# Side-chain swaps in a nanobody against a bacterial CYTH domain-containing protein

The target, a CYTH domain-containing protein from bacteria: MKNIELKVKINSIRGIAGLLKKLHAKHRGVLKQIDTYYNDKEGRLKIREVNGKYFEKIFYKRPDKESSKISFYTVSKIKKPQLQKEKSFLKKALGEKVIVEKQRELWILKNTRVHLDRVKHLGNFLELETEVEKAGKNAEREHKEIIDQLNLSKYKPFAKSYSDMLMN

The starting nanobody, numbered sequentially along its chain: QVQLQESGGGLVQPGGSLRLSCAASGSTLLIDRIGWYRQVPGKERELVATIPRGGTPEFADSARGRFTISRGNAKNTVYLQMNNLKPEDTAVYYCWSVIFLAEVEETWGQGTQVTVSS

Here is the predicted structure of the unmutated complex.
């Protein structure tokens, strides 16, 4: 899935939500996501918790550090009764590296997802994701129009993930 | 709401290949993950492969290296290409999607049978 994306740090979620409402964007709800990253020699290992109801373990491993940049991604779903056992095991065996806890409010405007994120210890962020496949040749224009409509040019763009920001 | 419809199952010999298709319709912009589970009778459904929104395909260990998952252009279609099939891959394969909102909304297709037998 190909997207045109922007991430900016914002001052007020309520202010942007007000603009989205005026633009007749559709509010789709709020979610809470907790990503616990563990220290791992061979790659990145995390457990993701969504709304206390969906849990997964994700491991990212490079197959050959010397010859390739290919990443292997493996995933397994965790059942709720096993979550704390999995987390305790990984914490004891590897130690916790960083925890990214966020509350995300989702809005839809045309073919664009607008994420209003409250990220623990980092503040408030807005992410745009314009889906190229649905918007077609108008995808870049839609992306730029939404930036203008939400007055996003005044905010500093961020390329880093929230986990990278928290480790600095 | 999301609707999912699978196709492409069938009978294949060991070592053979099949491509499963899943057509998604409805609120597809809301989908956070879309992919495939499989179920052997008497066992729980197990994840095979998934594509997160804006991310790289992810695989269960059993599927890694033999299966690929991809999206089709313009059709909201997800494909599971299965190569070097083994009798252990015999199962009903389900297209699956999830939407992460205040509730977690999972959607399942009707399933398509894959039988690997000589």

All structures and binding outcomes here are predictions, with no laboratory measurements behind them.

## E58->M

With E58->M in CDR2, the mutant scored above the starting design and became the baseline. The glutamate had packed against target Y73 and V75 but lay near the target's E56, another negative charge. Methionine kept that packing and also reached target I58. Removing the charge probably relieved repulsion beside a largely nonpolar patch.

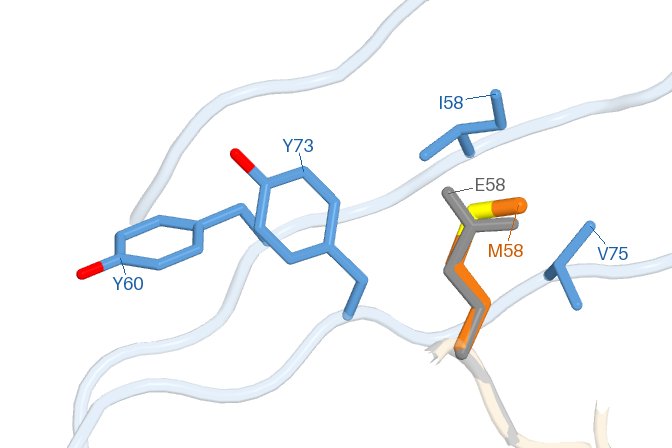
E58->M near target I58, Y73 and V75, with the old side chain gray, the new one orange and target residues blue. Only one of the repeated predictions is pictured each time, with dashes for its possible hydrogen bonds; the text goes by what most predictions agree on, which may be fewer bonds.

## L30->I

The CDR1 swap L30->I was predicted to destabilize the complex and was dropped. Like leucine, isoleucine rested on target R28 and I108 and made a backbone hydrogen bond to R113. It even added target L106, so the contacts did not explain the loss.

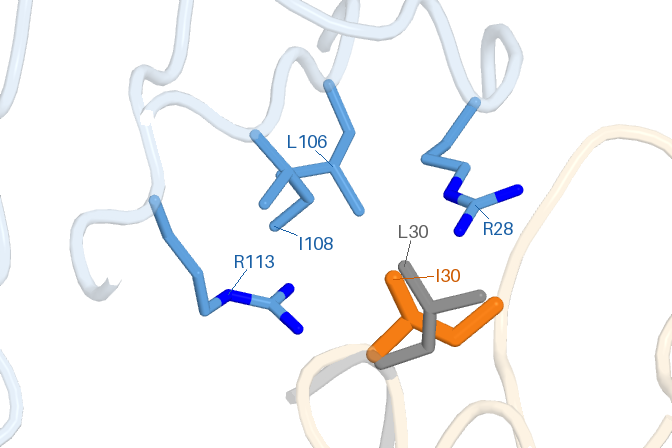
L30->I beside target R28, L106, I108 and R113.

## D32->S

D32->S, also in CDR1, brought a predicted loss. Aspartate had formed a salt bridge with target R113, whereas the uncharged serine found no lasting partner. That charge pair was probably valuable, and the baseline kept it.

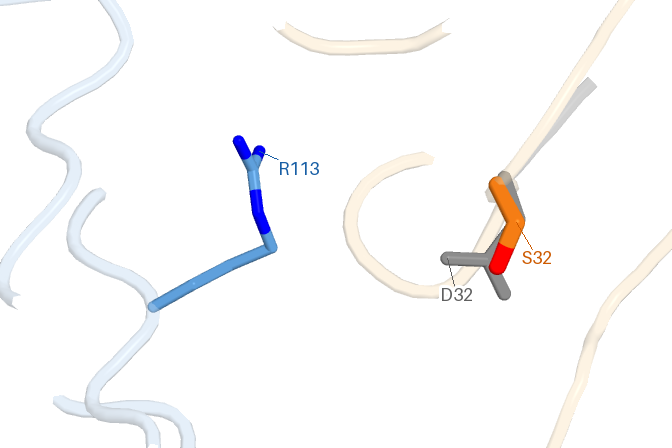
D32->S with target R113.

## L101->F

The modelled interface improved with L101->F in CDR3, and the swap was carried forward. Leucine had touched target R28 and G29, with a backbone hydrogen bond to N51. Phenylalanine instead spread across target G29, V30, L31, R104 and L106, while the backbone of binder F100 picked up the bond to N51. A broad ring plausibly covered this partly hydrophobic surface more fully.

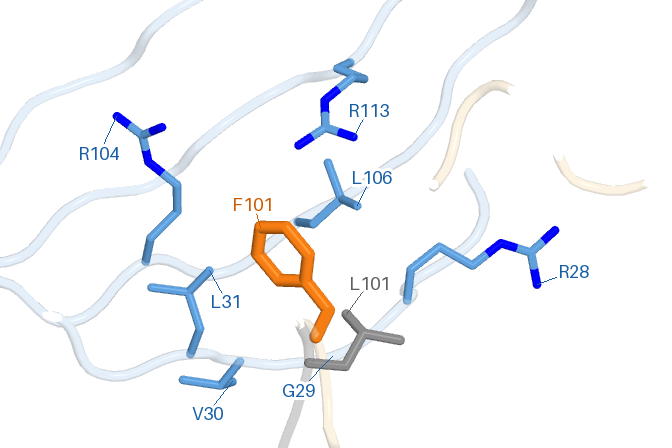
L101->F among target R28, G29, V30, L31, R104 and L106.

## E103->Y

The mutant carrying E103->Y in CDR3 scored below the baseline and was set aside. Glutamate had paired with the positive charge of target K53, while tyrosine only grazed target N51. The ring apparently offered little to replace the salt bridge.

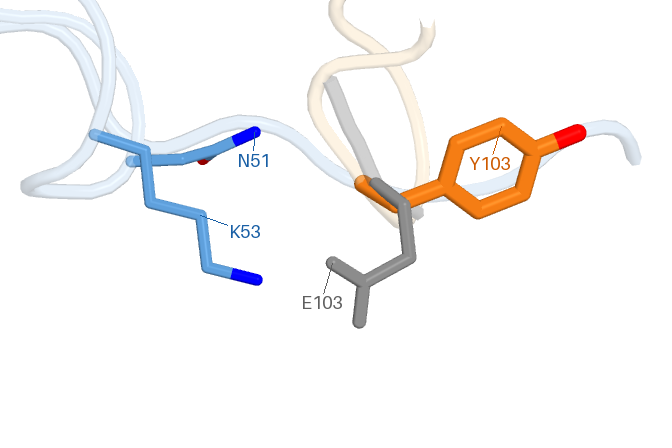
E103->Y near target N51 and K53.

## V104->Y

V104->Y in CDR3 made binding less likely, by the model, so valine stayed. Both side chains packed against target Y54. The larger one gained no new partner, though the contacts gave no clear cause for the decline.

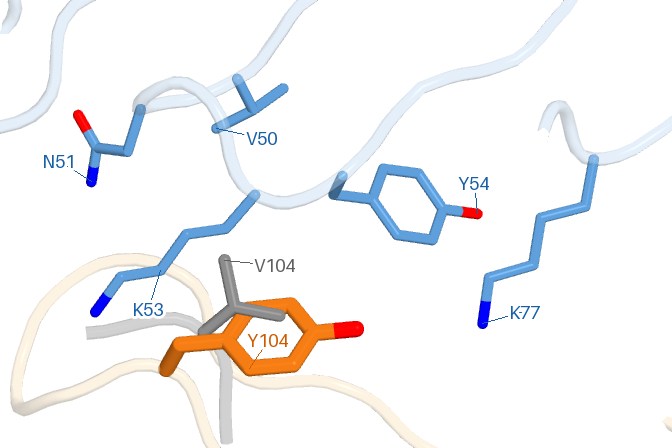
V104->Y beside target Y54, with V50, N51, K53 and K77 also drawn.

## L29->Y and L30->Y

Together, L29->Y and L30->Y caused the modelled interface to deteriorate, and both were discarded. Binder L29 had nestled among target I108, N111, E131 and K134, its backbone hydrogen-bonded to R113. Tyrosine retained only I108 and K134, and binder T28 lost its hydrogen bond to K134. Position 30 kept its partners. The bulkier pair may have seated CDR1 poorly, but neither swap could be blamed alone.

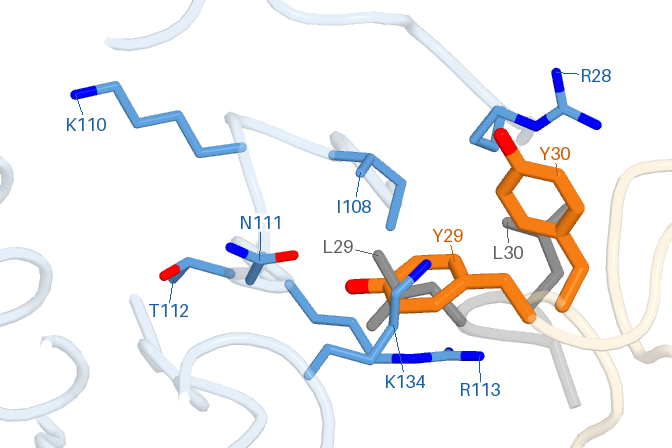
L29->Y and L30->Y near target R28, I108, N111, R113 and K134.

## I31->V, F59->Y, F101->N and V104->S

Combining I31->V, F59->Y, F101->N and V104->S produced a large predicted loss, leaving the baseline in place. Position 31 remained marginal, and position 59 lost its packing on target F72. In CDR3, asparagine merely brushed the surface that phenylalanine had covered, and serine traded packing on target Y54 for a hydrogen bond to N51. Binder F100 left target V50 and Y54 for G29, L31 and L106. The loss of nonpolar side chains may have rearranged the loop, although no swap was isolated.

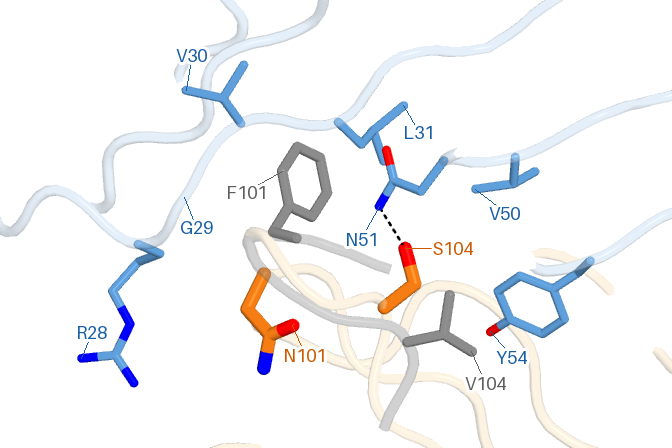
F101->N and V104->S near target G29, V30, L31, V50, N51 and Y54.

## F59->H and E103->D

F59->H with E103->D was predicted to stabilize the complex, and the pair entered the baseline. Histidine gave up packing on target F72 but preserved the backbone-to-backbone hydrogen bonds with Y73 and V75, which require no particular side chain. Aspartate kept the salt bridge to target K53, packed against that lysine and added a backbone hydrogen bond to N51. The shorter acid may have fitted more snugly, but the gain belonged to the pair.

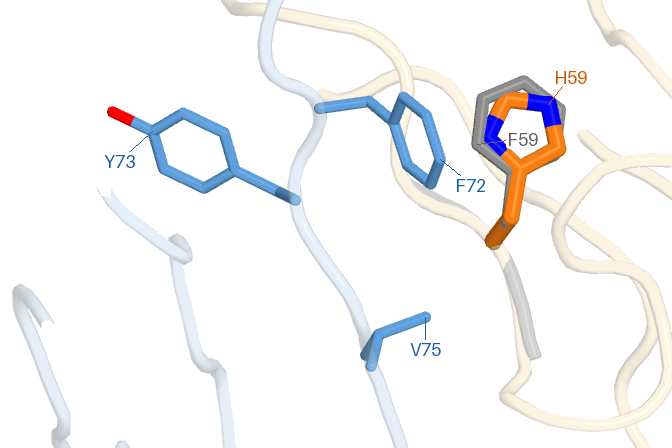
F59->H alongside target F72, Y73 and V75.

## R33->Q, G54->S, T56->I and M58->G

A predicted gain followed R33->Q, G54->S, T56->I and M58->G, and all were kept. Binder R33 had formed a salt bridge with target E56 while sitting near the like-charged R48. Glutamine hydrogen-bonded to E56 without that repulsion. Isoleucine extended position 56 from target Y73 onto I70 and F72, a patch suited to a nonpolar side chain. Serine made no stable contact, and glycine gave up most of methionine's packing.

Elsewhere in CDR2, P52 packed against target Y73, P57 formed a backbone hydrogen bond with it, and R53 gained a salt bridge to target E129. The loop seemed to settle more favorably, though credit could not be divided among the swaps. Glycine's acceptance suggested that shedding the acid at 58 had mattered more than methionine's bulk.

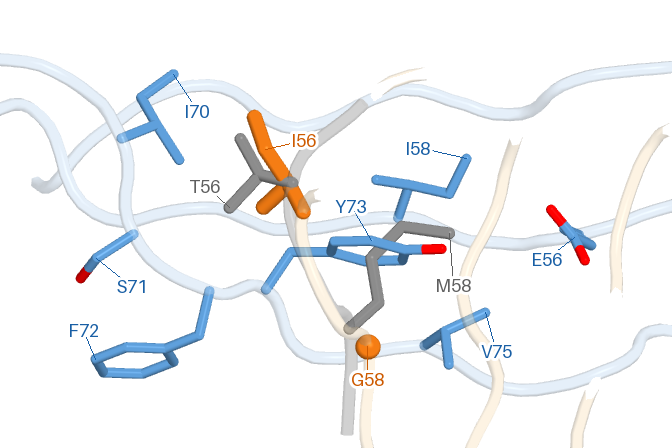
T56->I and M58->G near target E56, I58, I70, F72, Y73 and V75.

## H59->F and F101->L

Reverting with H59->F and F101->L left the mutant about level with the baseline, which was retained. Position 59 regained target F72. Leucine covered less of the surface around target L31, but backbone hydrogen bonds returned from position 101 to target N51 and from binder A102 to target V30. Gains and losses may have cancelled, so the ring at 101 was not indispensable in this combination.

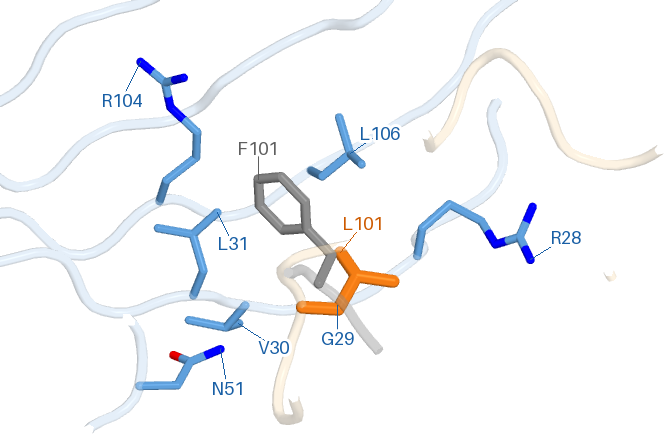
F101->L among target R28, G29, V30, L31, N51 and L106.

## L29->S, L30->P, D32->N and D103->P

The mutant with L29->S, L30->P, D32->N and D103->P scored far below the baseline and was dropped. The model could not place it reliably on the target, so its contacts were unknown. The swaps removed both CDR1 leucines and the acids that had paired with target R113 and K53. Proline also restricts the backbone and lacks an amide hydrogen to donate. Any of these changes could have contributed.

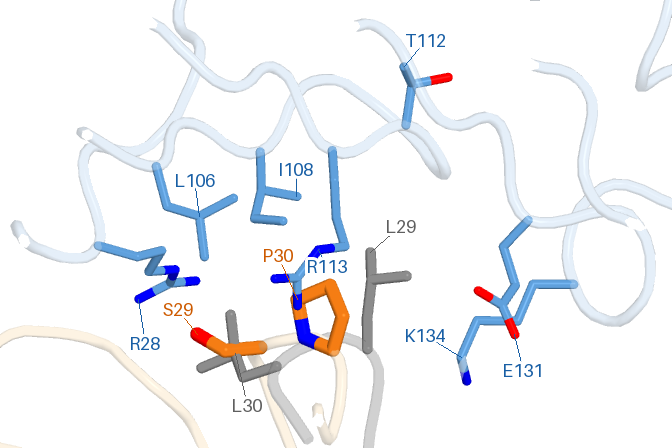
L29->S and L30->P, laid onto the baseline's pose, near target R28, I108, R113 and K134.

## L29->F

L29->F made no appreciable predicted difference, and leucine stayed. Phenylalanine reproduced its packing on target I108, N111, R113, E131 and K134, along with the backbone hydrogen bond to R113. Hydrogen bonds from binder T28 to target K134 and from binder N76 to target E133 disappeared. The site apparently had room for a ring without rewarding it.

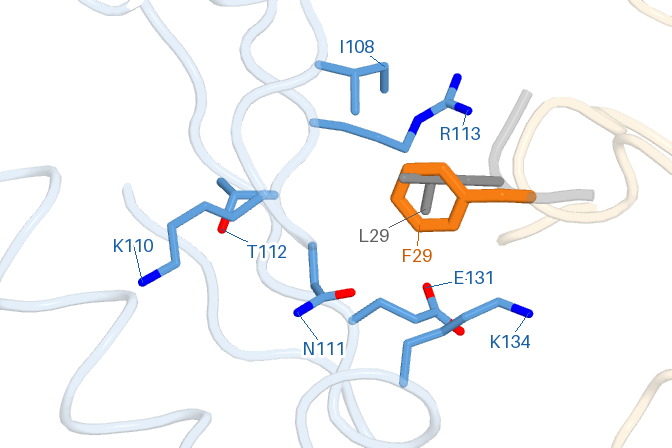
L29->F among target I108, N111, R113, E131 and K134.

## L30->I and F100->M

With L30->I and F100->M, the modelled interface held roughly steady, and the baseline stood. Isoleucine kept target R28 and I108. Methionine kept target V50 and Y54 and added a backbone hydrogen bond to N51. Since L30->I alone had been unfavorable earlier, either methionine compensated or the altered baseline tolerated isoleucine better.

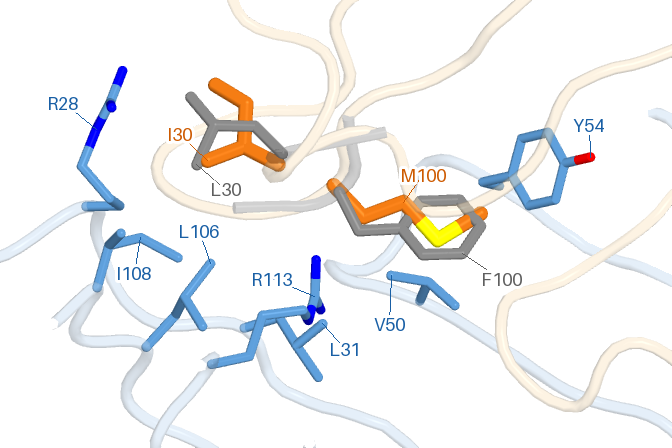
F100->M and L30->I near target R28, V50, Y54, L106 and I108.

## L30->F and D32->N

L30->F plus D32->N was predicted to destabilize the complex greatly, and neither was adopted. Phenylalanine still lay against target R28 and I108, but asparagine, despite resembling aspartate in shape, lost the salt bridge to R113. Binder T28, L29 and L47 also shed contacts. This echoed D32->S and pointed to the missing charge, although the ring may have shared the blame.

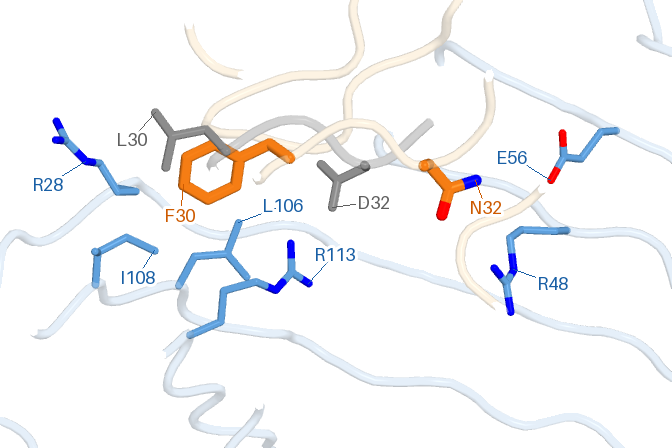
L30->F and D32->N near target R28, I108 and R113.

## L29->Y, I56->D, P57->L and F100->W

The swaps L29->Y, I56->D, P57->L and F100->W made binding far less likely, by the model, and were discarded. The nanobody shifted on the target. Tyrosine lost much of leucine's packing, and aspartate left target I70, F72 and Y73 for a salt bridge with K2. Binder positions 57 and 59 both lost their backbone bonds to target Y73. Tryptophan added target R48 and E56 to its partners, but the new contacts apparently could not offset the disrupted CDR1 and CDR2.

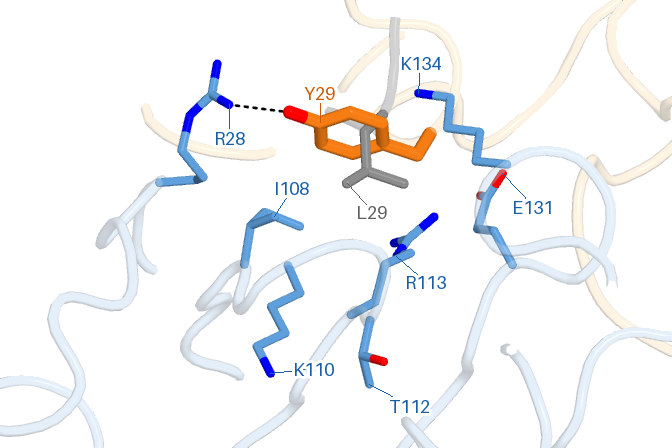
L29->Y near target R28, I108, R113, E131 and K134.

## What the target wants from a binder

The best design carried R33->Q, G54->S, T56->I, E58->G, F59->H, L101->F and E103->D. It scored far above the start, with a confidently predicted interface.

Its sequence: QVQLQESGGGLVQPGGSLRLSCAASGSTLLIDQIGWYRQVPGKERELVATIPRSGIPGHADSARGRFTISRGNAKNTVYLQMNNLKPEDTAVYYCWSVIFFADVEETWGQGTQVTVSS

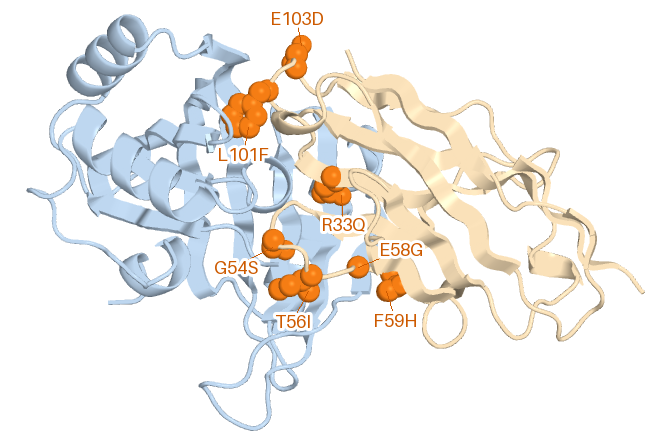
The final complex, with the target pale blue, the binder pale orange and side chains that differ from the start as orange spheres.

In CDR1, the predictions favored an acid at 32 facing target R113, and leucines at 29 and 30 around target I108. Phenylalanine was tolerated at 29. Just beyond them, neutral Q33 suited the spot between target E56 and R48, though it was never tested alone.

In CDR2, they favored backbone pairing with target Y73 and V75 and an uncharged residue at 58. Nonpolar I56 against target I70, F72 and Y73 was part of the best combination, while binder R53 supplied salt bridges to target E129 and E131.

In CDR3, they favored hydrophobic side chains at 100 and 104 against target Y54, phenylalanine or leucine at 101 near target L106, and an acid at 103 for target K53.

The predictions argued against neutralizing binder positions 32 or 103, placing an acid at 58, or putting tyrosine at 104. Tyrosine at 29, small polar residues at the hydrophobic positions and new prolines also looked risky, though these appeared only in combinations.